# A minibinder against the Spiroplasma ATP synthase epsilon subunit

## The starting design and its pose

The starting design was a 79-residue minibinder modelled against the epsilon subunit of the *Spiroplasma* F0F1 ATP synthase. All structures and binding outcomes described here were predicted by computer rather than measured.

Target sequence: MALNLKIITPDGIFFDGEVQWVNVKTTEGYVGILEWHTPLIANIQISKMSFKIKEKIRNLTISGGLLVTDLHMVRIISDKVEYTSILKEQETKVFDERIKRVSGG

Starting binder sequence: NNSAFAGLSLAARQRVLERDMARFVREALYSPNLLEKLLEFLSDYPDVAPSEMPVILNGVTYDVRVSKDAVTAERRPPQ

A model of the two together, with the target as the first chain:
């Protein structure tokens, strides 16, 4: 149930809280992270990312950074992160529907 | 190997780690020596990651091992 996301910038903690999933772009493409995701460290491309809190999807633009995952914690460290109000919800809704279909734990 | 956290509360340890992660991203992430610098960071903070994990940097995957005495990386062949 509990996956924690912490987004860290040089100006401090941008976000710290429980989330249902995180979607972020690495050099291998977009990675969907849920609880129990196997540990991974990867650099992140300048791109859009998203995460879900209960029934709300939050969308961000990030300037790149580092992804550090563990079974219960996702850390994203980036120089610059901004919420985007103009991000297309279609991409995130399709992803969320996929997660619902395959999520069993 | 936990000397970077000696004498600190859990909350203070968390803040030190997060500060140093942000510094790493600012100073090292776009360096041509990225792998070397990441291994040095993991050597200073061995509790950041499990003893074995994949690290993907700029499309290259490494199998990284972290122990008390050493951090090593072995490049995974492309698929």
């Amino acid at each position: 149930m509990a996956l924690n996301l912490k987004i860290i910038t040089p100006d401090g903690i941008f976000f710290d809280g429980e989330v249902q999933w995180v979607n972020v772009k690495t050099t291998e493409g977009y990675v969907g992270i849920l609880e129990w995701h196997t540990p991974l460290i990867a650099n992140i491309q300048i791109s859009k990312m998203s995460f879900k809190i209960k029934e709300k999807i939050r969308n961000l633009t990030i300037s790149g950074g580092l992804l550090v995952t563990d079974l219960h914690m996702v850390r994203i460290i980036s120089d610059k992160v901004e919420y985007t109000s103009i991000l297309k919800e279609q991409e995130t809704k399709v992803f969320d529907e996929r997660i619902k279909r395959v999520s069993g734990g | 190997n936990n000397s970077a956290f000696a004498g600190l509360s859990l909350a203070a340890r968390q803040r030190v780690l997060e500060r140093d992660m942000a510094r790493f991203v600012r100073e090292a992430l776009y360096s041509p020596n990225l792998l070397e610098k990441l291994l040095e960071f993991l050597s200073d903070y061995p509790d950041v990651a499990p003893s074995e994990m994949p690290v993907i940097l700029n499309g290259v995957t490494y199998d990284v091992r972290v122990s008390k005495d050493a951090v090593t990386a072995e490049r995974r062949p492309p698929q």

The binder met the target in two main ways. Its second helix lay across a sheet, placing Met21, Phe24 and Val25 against a hydrophobic patch that included target Leu66, Val68 and Ile77, with salt bridges on either side. Its first strand paired with the target strand running from Leu40 to Asn43.

Each variant was made from the baseline, the best design up to that point, and compared with it. Residues belong to the binder unless identified as the target's.

## Helix 2 and the surrounding contacts

The first variant was Tyr30His + Met53Asp. Tyr30, in the loop after helix 2, hydrogen-bonded to the backbone of target Ser63, while Met53, in the strand, packed on target Ile41. The pair ranked far worse, and no reliable binding pose emerged. Histidine may have been too short to preserve the hydrogen bond, and aspartate put a charge beside a hydrophobic side chain, but their effects could not be separated.

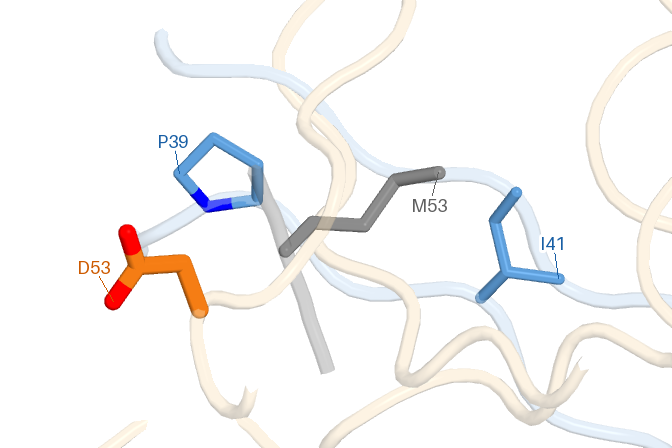
Met53Asp overlaid on the baseline pose near target Pro39 and Ile41, with the old side chain gray, the new one orange and target residues blue. These views use one predicted model apiece and draw its polar contacts as dashes; only those that persist from model to model count as bonds in the text.

Met21Gly removed a helix 2 side chain that rested on target Val68, Arg75 and Ile77. Predicted binding was greatly reduced. Glycine only grazed target Ile77, and Glu18 stopped packing on target Lys6, although Val25 gained contact with target Ser78. Methionine probably supplied important hydrophobic burial, and glycine may also have destabilized the helix.

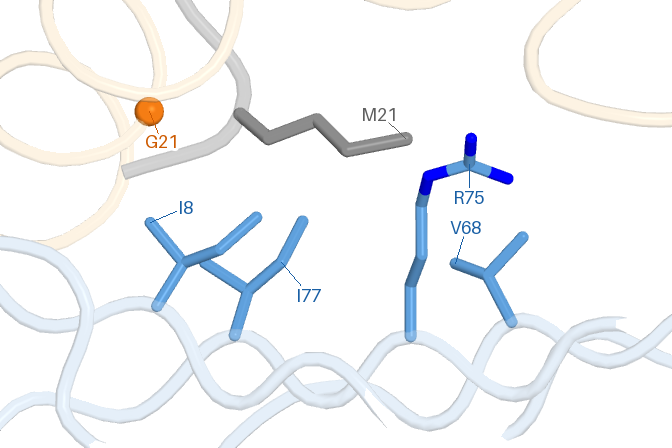
Met21Gly with target Ile8, Val68, Arg75 and Ile77.

Ala12Glu altered a position early in helix 2 that had no stable contact with the target. It was predicted to be neutral and was not kept. Glutamate made no lasting contact either, presumably leaving its charge in solvent.

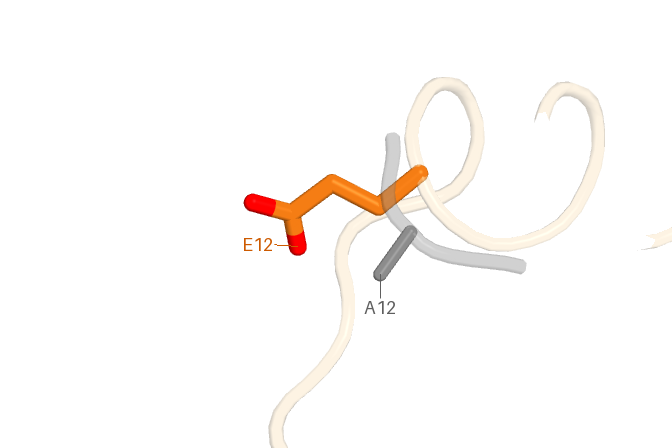
Ala12Glu, with no target residue near enough to be shown.

Arg26Ser + Leu29Gly shortened two side chains around the end of helix 2. Arg26 packed on target Pro10 and formed a salt bridge with target Asp79, while Leu29, in the following loop, lay on target Gly65. The combination was predicted to diminish binding sharply. Serine and glycine only brushed target Asp79 and Asn43, respectively. New contacts, from Val25 to target Leu66 and from Thr61 to target Glu28, apparently could not offset losing a charge pair and a hydrophobic contact together.

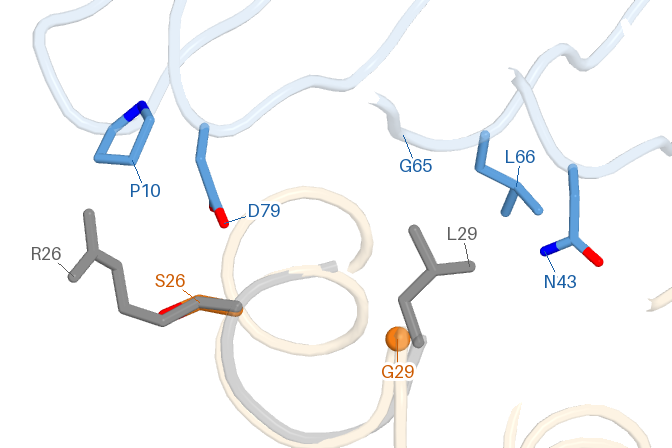
Arg26Ser + Leu29Gly with target Pro10, Asn43, Gly65, Leu66 and Asp79.

In Leu17Met + Glu40Arg, the original leucine, in helix 2, made only glancing contact with target Arg75, and the glutamate, in helix 3, had no persistent partner on the target. The variant ranked better and became the baseline. Neither new side chain engaged the target more closely, but Glu18 acquired a second salt bridge, to target Arg75. The benefit may therefore have been indirect, and it could not be assigned to either substitution alone.

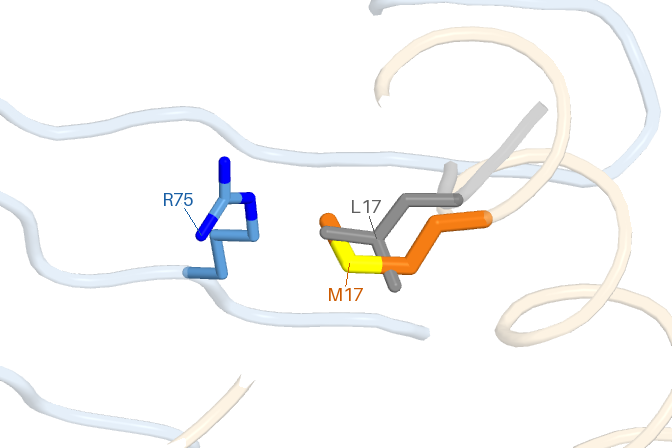
Leu17Met beside target Arg75.

## The basic patch and the interface loops

Glu18Lys + Val48Leu combined a charge reversal in helix 2 with a larger residue in the loop before the strand. Glu18 packed on target Lys6 and Ile8 and formed salt bridges with target Lys6 and Arg75, whereas Val48 scarcely reached target Val68. Predicted binding fell steeply, and the binder could not be placed with confidence. Repulsion between lysine and the two basic target residues was a likely cause, though Val48Leu may have contributed.

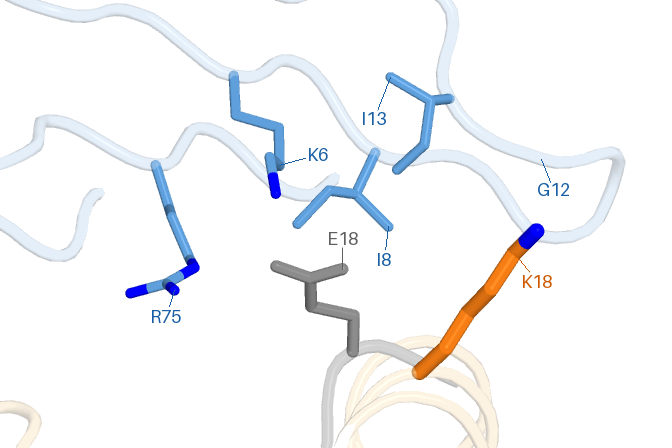
Glu18Lys superimposed on the baseline pose, with target Lys6, Ile8, Ile13 and Arg75.

Ala49Leu enlarged the next residue of that loop, where alanine made no consistent contact with the target. It was predicted to boost binding and was carried forward into the baseline. Leucine packed on target Val68. Meanwhile, Met21 and Val25 gained contact with target Leu66 and Ala22 with target Thr9, while Met21 left target Arg75. The longer side chain probably filled an empty edge of the hydrophobic patch and allowed the helix to settle more closely.

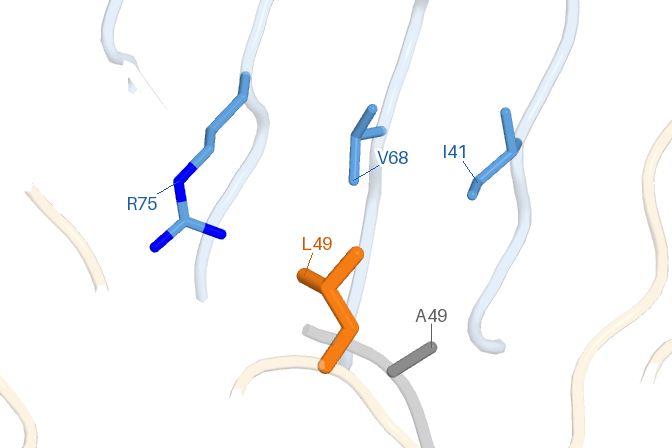
Ala49Leu with target Ile41, Val68 and Arg75.

Leu29Ala + Val55Ala trimmed two hydrophobic residues. Leu29 by then covered target Gly64, Gly65 and Leu66, and Val55, in the strand, packed on target Ile41. This variant ranked worse. The alanines kept only marginal contact with target Gly65 and Ile41, and Leu42 also lost its packing on target Ile41, although Leu34 reached target Asn43. Reduced hydrophobic burial at one or both sites would explain the result.

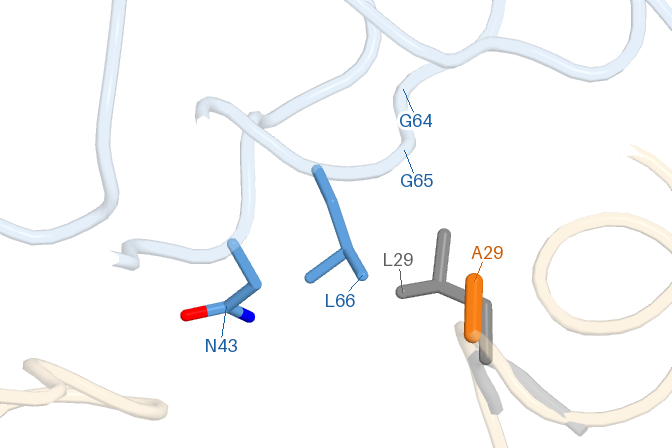
Leu29Ala with target Asn43, Gly64, Gly65 and Leu66.

Tyr30Phe + Leu42Glu changed the tyrosine bonded to the backbone of target Ser63 and the helix 3 leucine that lay against target Ile41. Together they were predicted to be strongly deleterious, and the pose became uncertain. Phenylalanine lacks the hydrogen-bonding hydroxyl, and glutamate is costly to bury against isoleucine, so either could have been responsible.

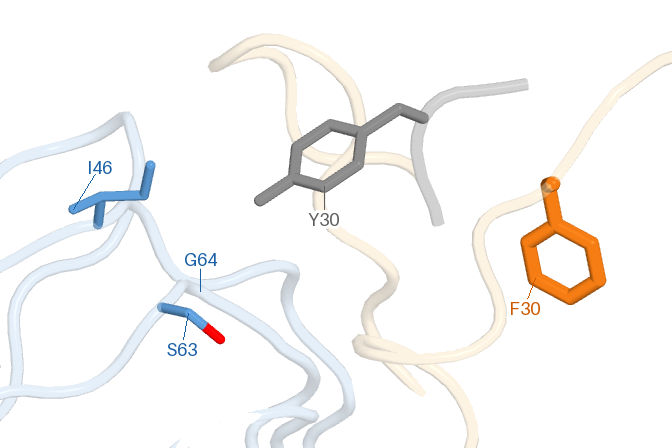
Tyr30Phe overlaid on the baseline pose, with target Ile46, Ser63 and Gly64.

Glu18Lys + Met53His replaced the glutamate that bridged target Lys6 and Arg75, along with the methionine that now packed on target Pro39 and Ile41. The variant ranked far below the baseline and gave no dependable pose. Both variants containing Lys18 thus fared badly, consistent with charge repulsion. However, so did both that put a polar residue at position 53, and neither change was tested alone.

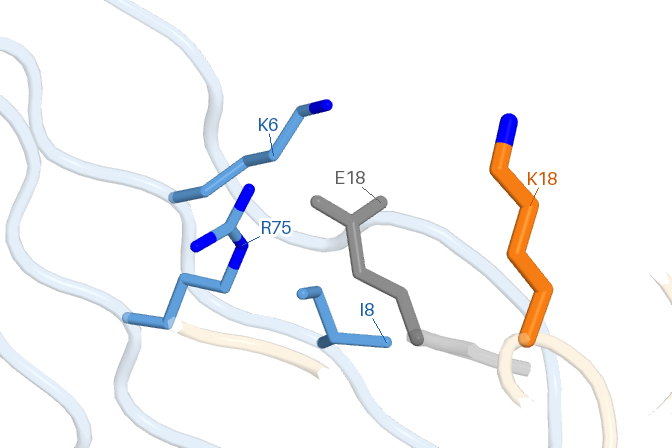
Glu18Lys placed on the baseline pose, with target Lys6, Ile8 and Arg75.

## The strand pairing and the interface margins

Asn58Ser lay in the loop just beyond the strand, where asparagine hydrogen-bonded to target Asn43 through both backbone and side chain. Predicted binding was essentially unchanged, and the baseline stood. Serine retained both interactions and added a backbone bond to target Thr27, suggesting that a smaller polar residue could serve equally well.

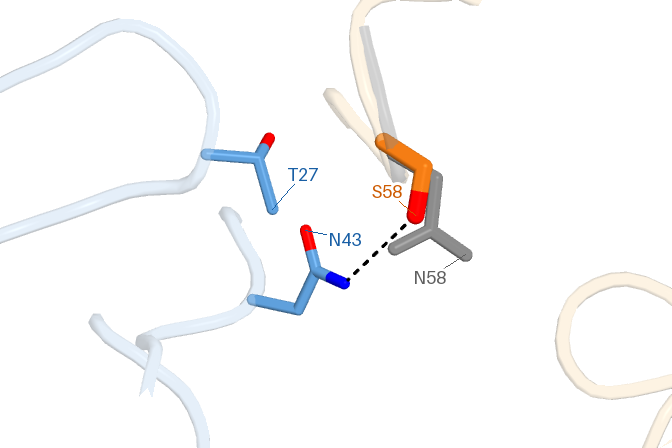
Asn58Ser with target Thr27 and Asn43.

Pro54Asp replaced a strand residue that packed on target Leu40 and shared a backbone hydrogen bond with target Ile41. It ranked about level with the baseline and was not adopted. Aspartate kept that bond and added another to the backbone of target Pro39, plausibly through the amide hydrogen that proline lacks. Its packing on target Leu40 disappeared, as did that of Val55 on target Ile41, so gains and losses may have cancelled.

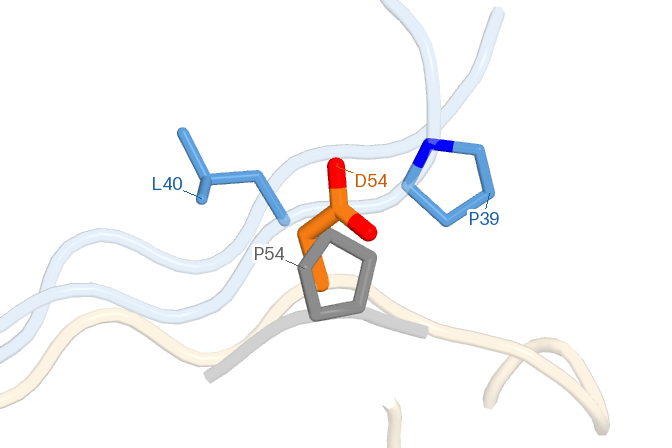
Pro54Asp with target Pro39 and Leu40.

Both substitutions in Gln14Asn + Ala22Leu fell in helix 2. Gln14 lightly touched target Arg75, and Ala22 sat against target Thr9 and Pro10. The pair was predicted to be deleterious. Asn14 hydrogen-bonded to target Arg75, Leu22 additionally reached target Ile77, and the strand region gained contacts. However, Met21, Val25 and Arg26 lost packing on target Leu66, Ser78 and Pro10, respectively. The bulkier leucine may have pushed the helix out of position, although a role for Asn14 could not be excluded.

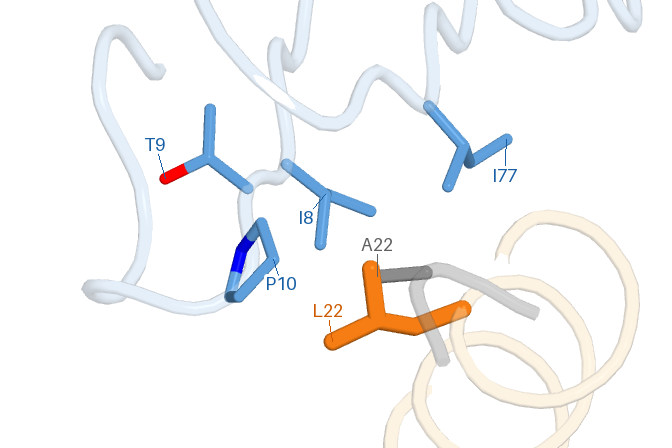
Ala22Leu with target Ile8, Thr9, Pro10 and Ile77.

Asn58Tyr put an aromatic ring in place of the asparagine hydrogen-bonded to target Asn43. The substitution was predicted to be neutral and was not retained. Tyrosine kept the backbone bond and exchanged the side-chain bond for packing on target Thr27 and Asn43. Taken with the serine variant, this suggested that side-chain identity mattered little here while the backbone bond persisted.

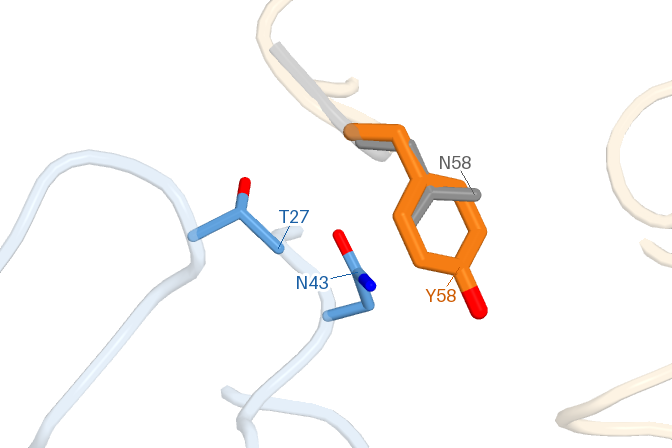
Asn58Tyr with target Thr27 and Asn43.

Leu38Ala + Pro50Met altered a helix 3 leucine that just reached target Ile41 and Leu66, and a loop proline that packed on target Pro39. Predicted binding was severely reduced, with no well-defined pose. Such limited contacts did not readily explain so large an effect. The leucine may have supported the binder's core, or the proline may have shaped the approach to the strand.

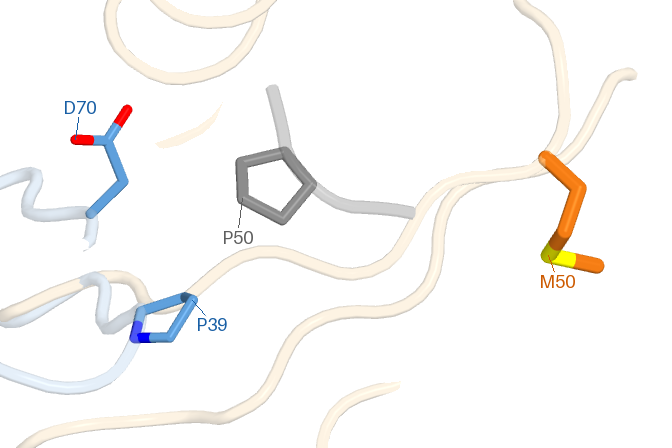
Pro50Met superimposed on the baseline pose, with target Pro39 and Asp70.

Pro54Glu revisited the proline that lay on target Leu40 and paired with the backbone of target Ile41. Predicted binding was about the same, so proline stayed. Glutamate bonded to the backbones of target Pro39 and Ile41 and preserved the packing on target Leu40, but Val55 again lost contact with target Ile41. The position appeared to contribute chiefly through its backbone.

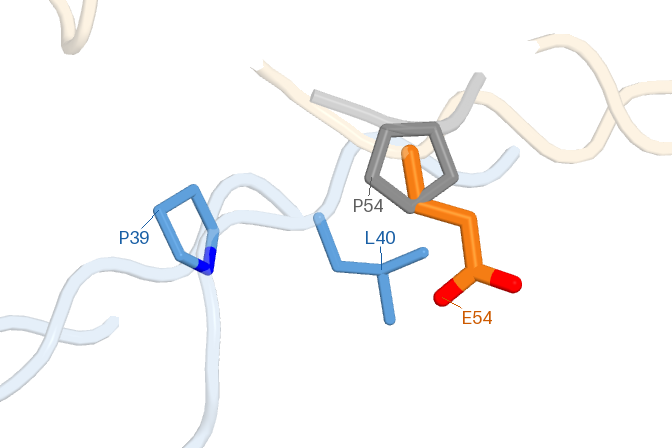
Pro54Glu with target Pro39 and Leu40.

Arg15Gln removed a positive charge from helix 2, at a residue that packed on target Ile13. The variant ranked much like the baseline and did not replace it. Glutamine only skimmed target Lys6, while Arg26 gained a salt bridge with target Asp11. The original contact was probably dispensable, or was compensated by this new one.

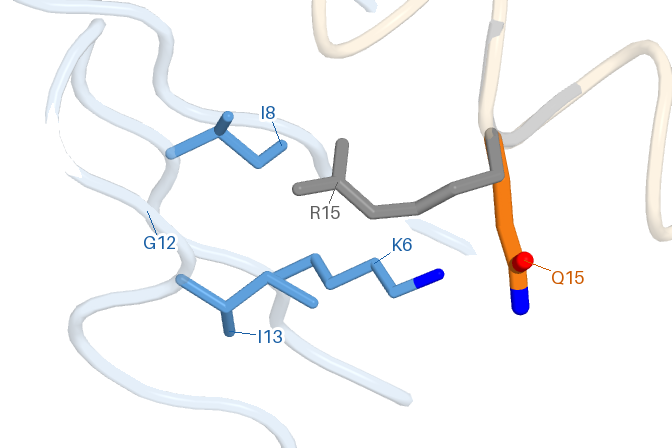
Arg15Gln with target Lys6, Ile8, Gly12 and Ile13.

Leu42Asn + Ile56Lys exchanged two hydrophobic residues for polar ones. Leu42 packed on target Ile41, and Ile56, in the strand, packed on target Leu40 while pairing with the backbones of target Ile41 and Asn43. The combination was predicted to diminish binding markedly, and no convincing pose was found. Lost hydrophobic packing around the paired strands was a plausible cause. Both variants with a polar residue at position 42 ranked far worse, although each carried a second substitution.

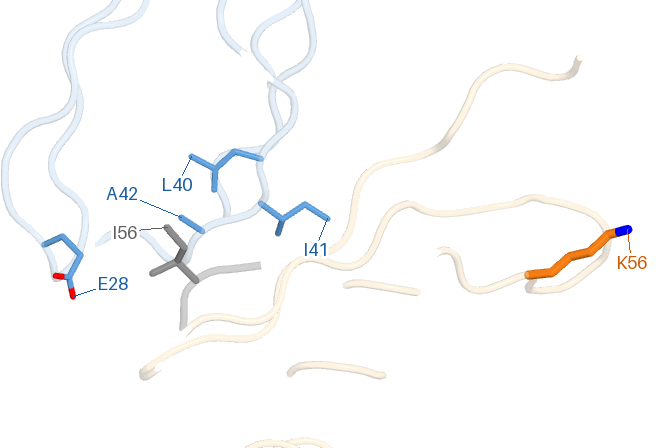
Ile56Lys overlaid on the baseline pose, with target Glu28, Leu40, Ile41 and Ala42.

## The interface as a whole

The best design overall carried Leu17Met + Glu40Arg + Ala49Leu. It ranked far better than the starting design, and its interface was predicted with confidence.

Final binder sequence: NNSAFAGLSLAARQRVMERDMARFVREALYSPNLLEKLLRFLSDYPDVLPSEMPVILNGVTYDVRVSKDAVTAERRPPQ

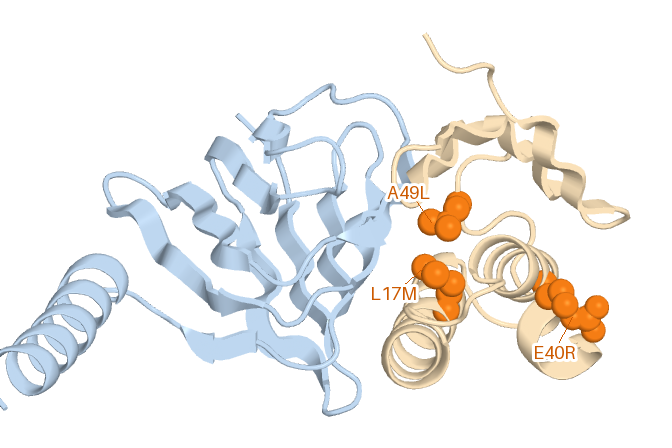
The final complex, with the target pale blue, the binder pale orange and side chains that differ from the start shown as orange spheres.

The predictions favored substantial hydrophobic side chains over target Leu66, Val68 and Ile77. Single substitutions gave the clearest evidence, supporting methionine over glycine at position 21 and leucine over alanine at position 49, with Phe24 and Val25 completing the patch. The other main anchor was backbone pairing with target Ile41 and Asn43, surrounded by the nonpolar residues Leu42, Met53, Val55 and Ile56. Positions 12, 15, 54 and 58 tolerated the replacements tried, without predicted gain.

Paired substitutions gave less direct support for an acidic residue at position 18, facing target Lys6 and Arg75, and a basic one at position 26, facing target Asp79. They likewise favored a small residue at position 22, leucine at position 29, a tyrosine at position 30 able to reach the backbone of target Ser63, and retention of Leu38 and Pro50. On these predictions, a binder should avoid positive charge opposite the target's basic patch, polar side chains against target Ile41, and truncation of the hydrophobic residues that cover the sheet.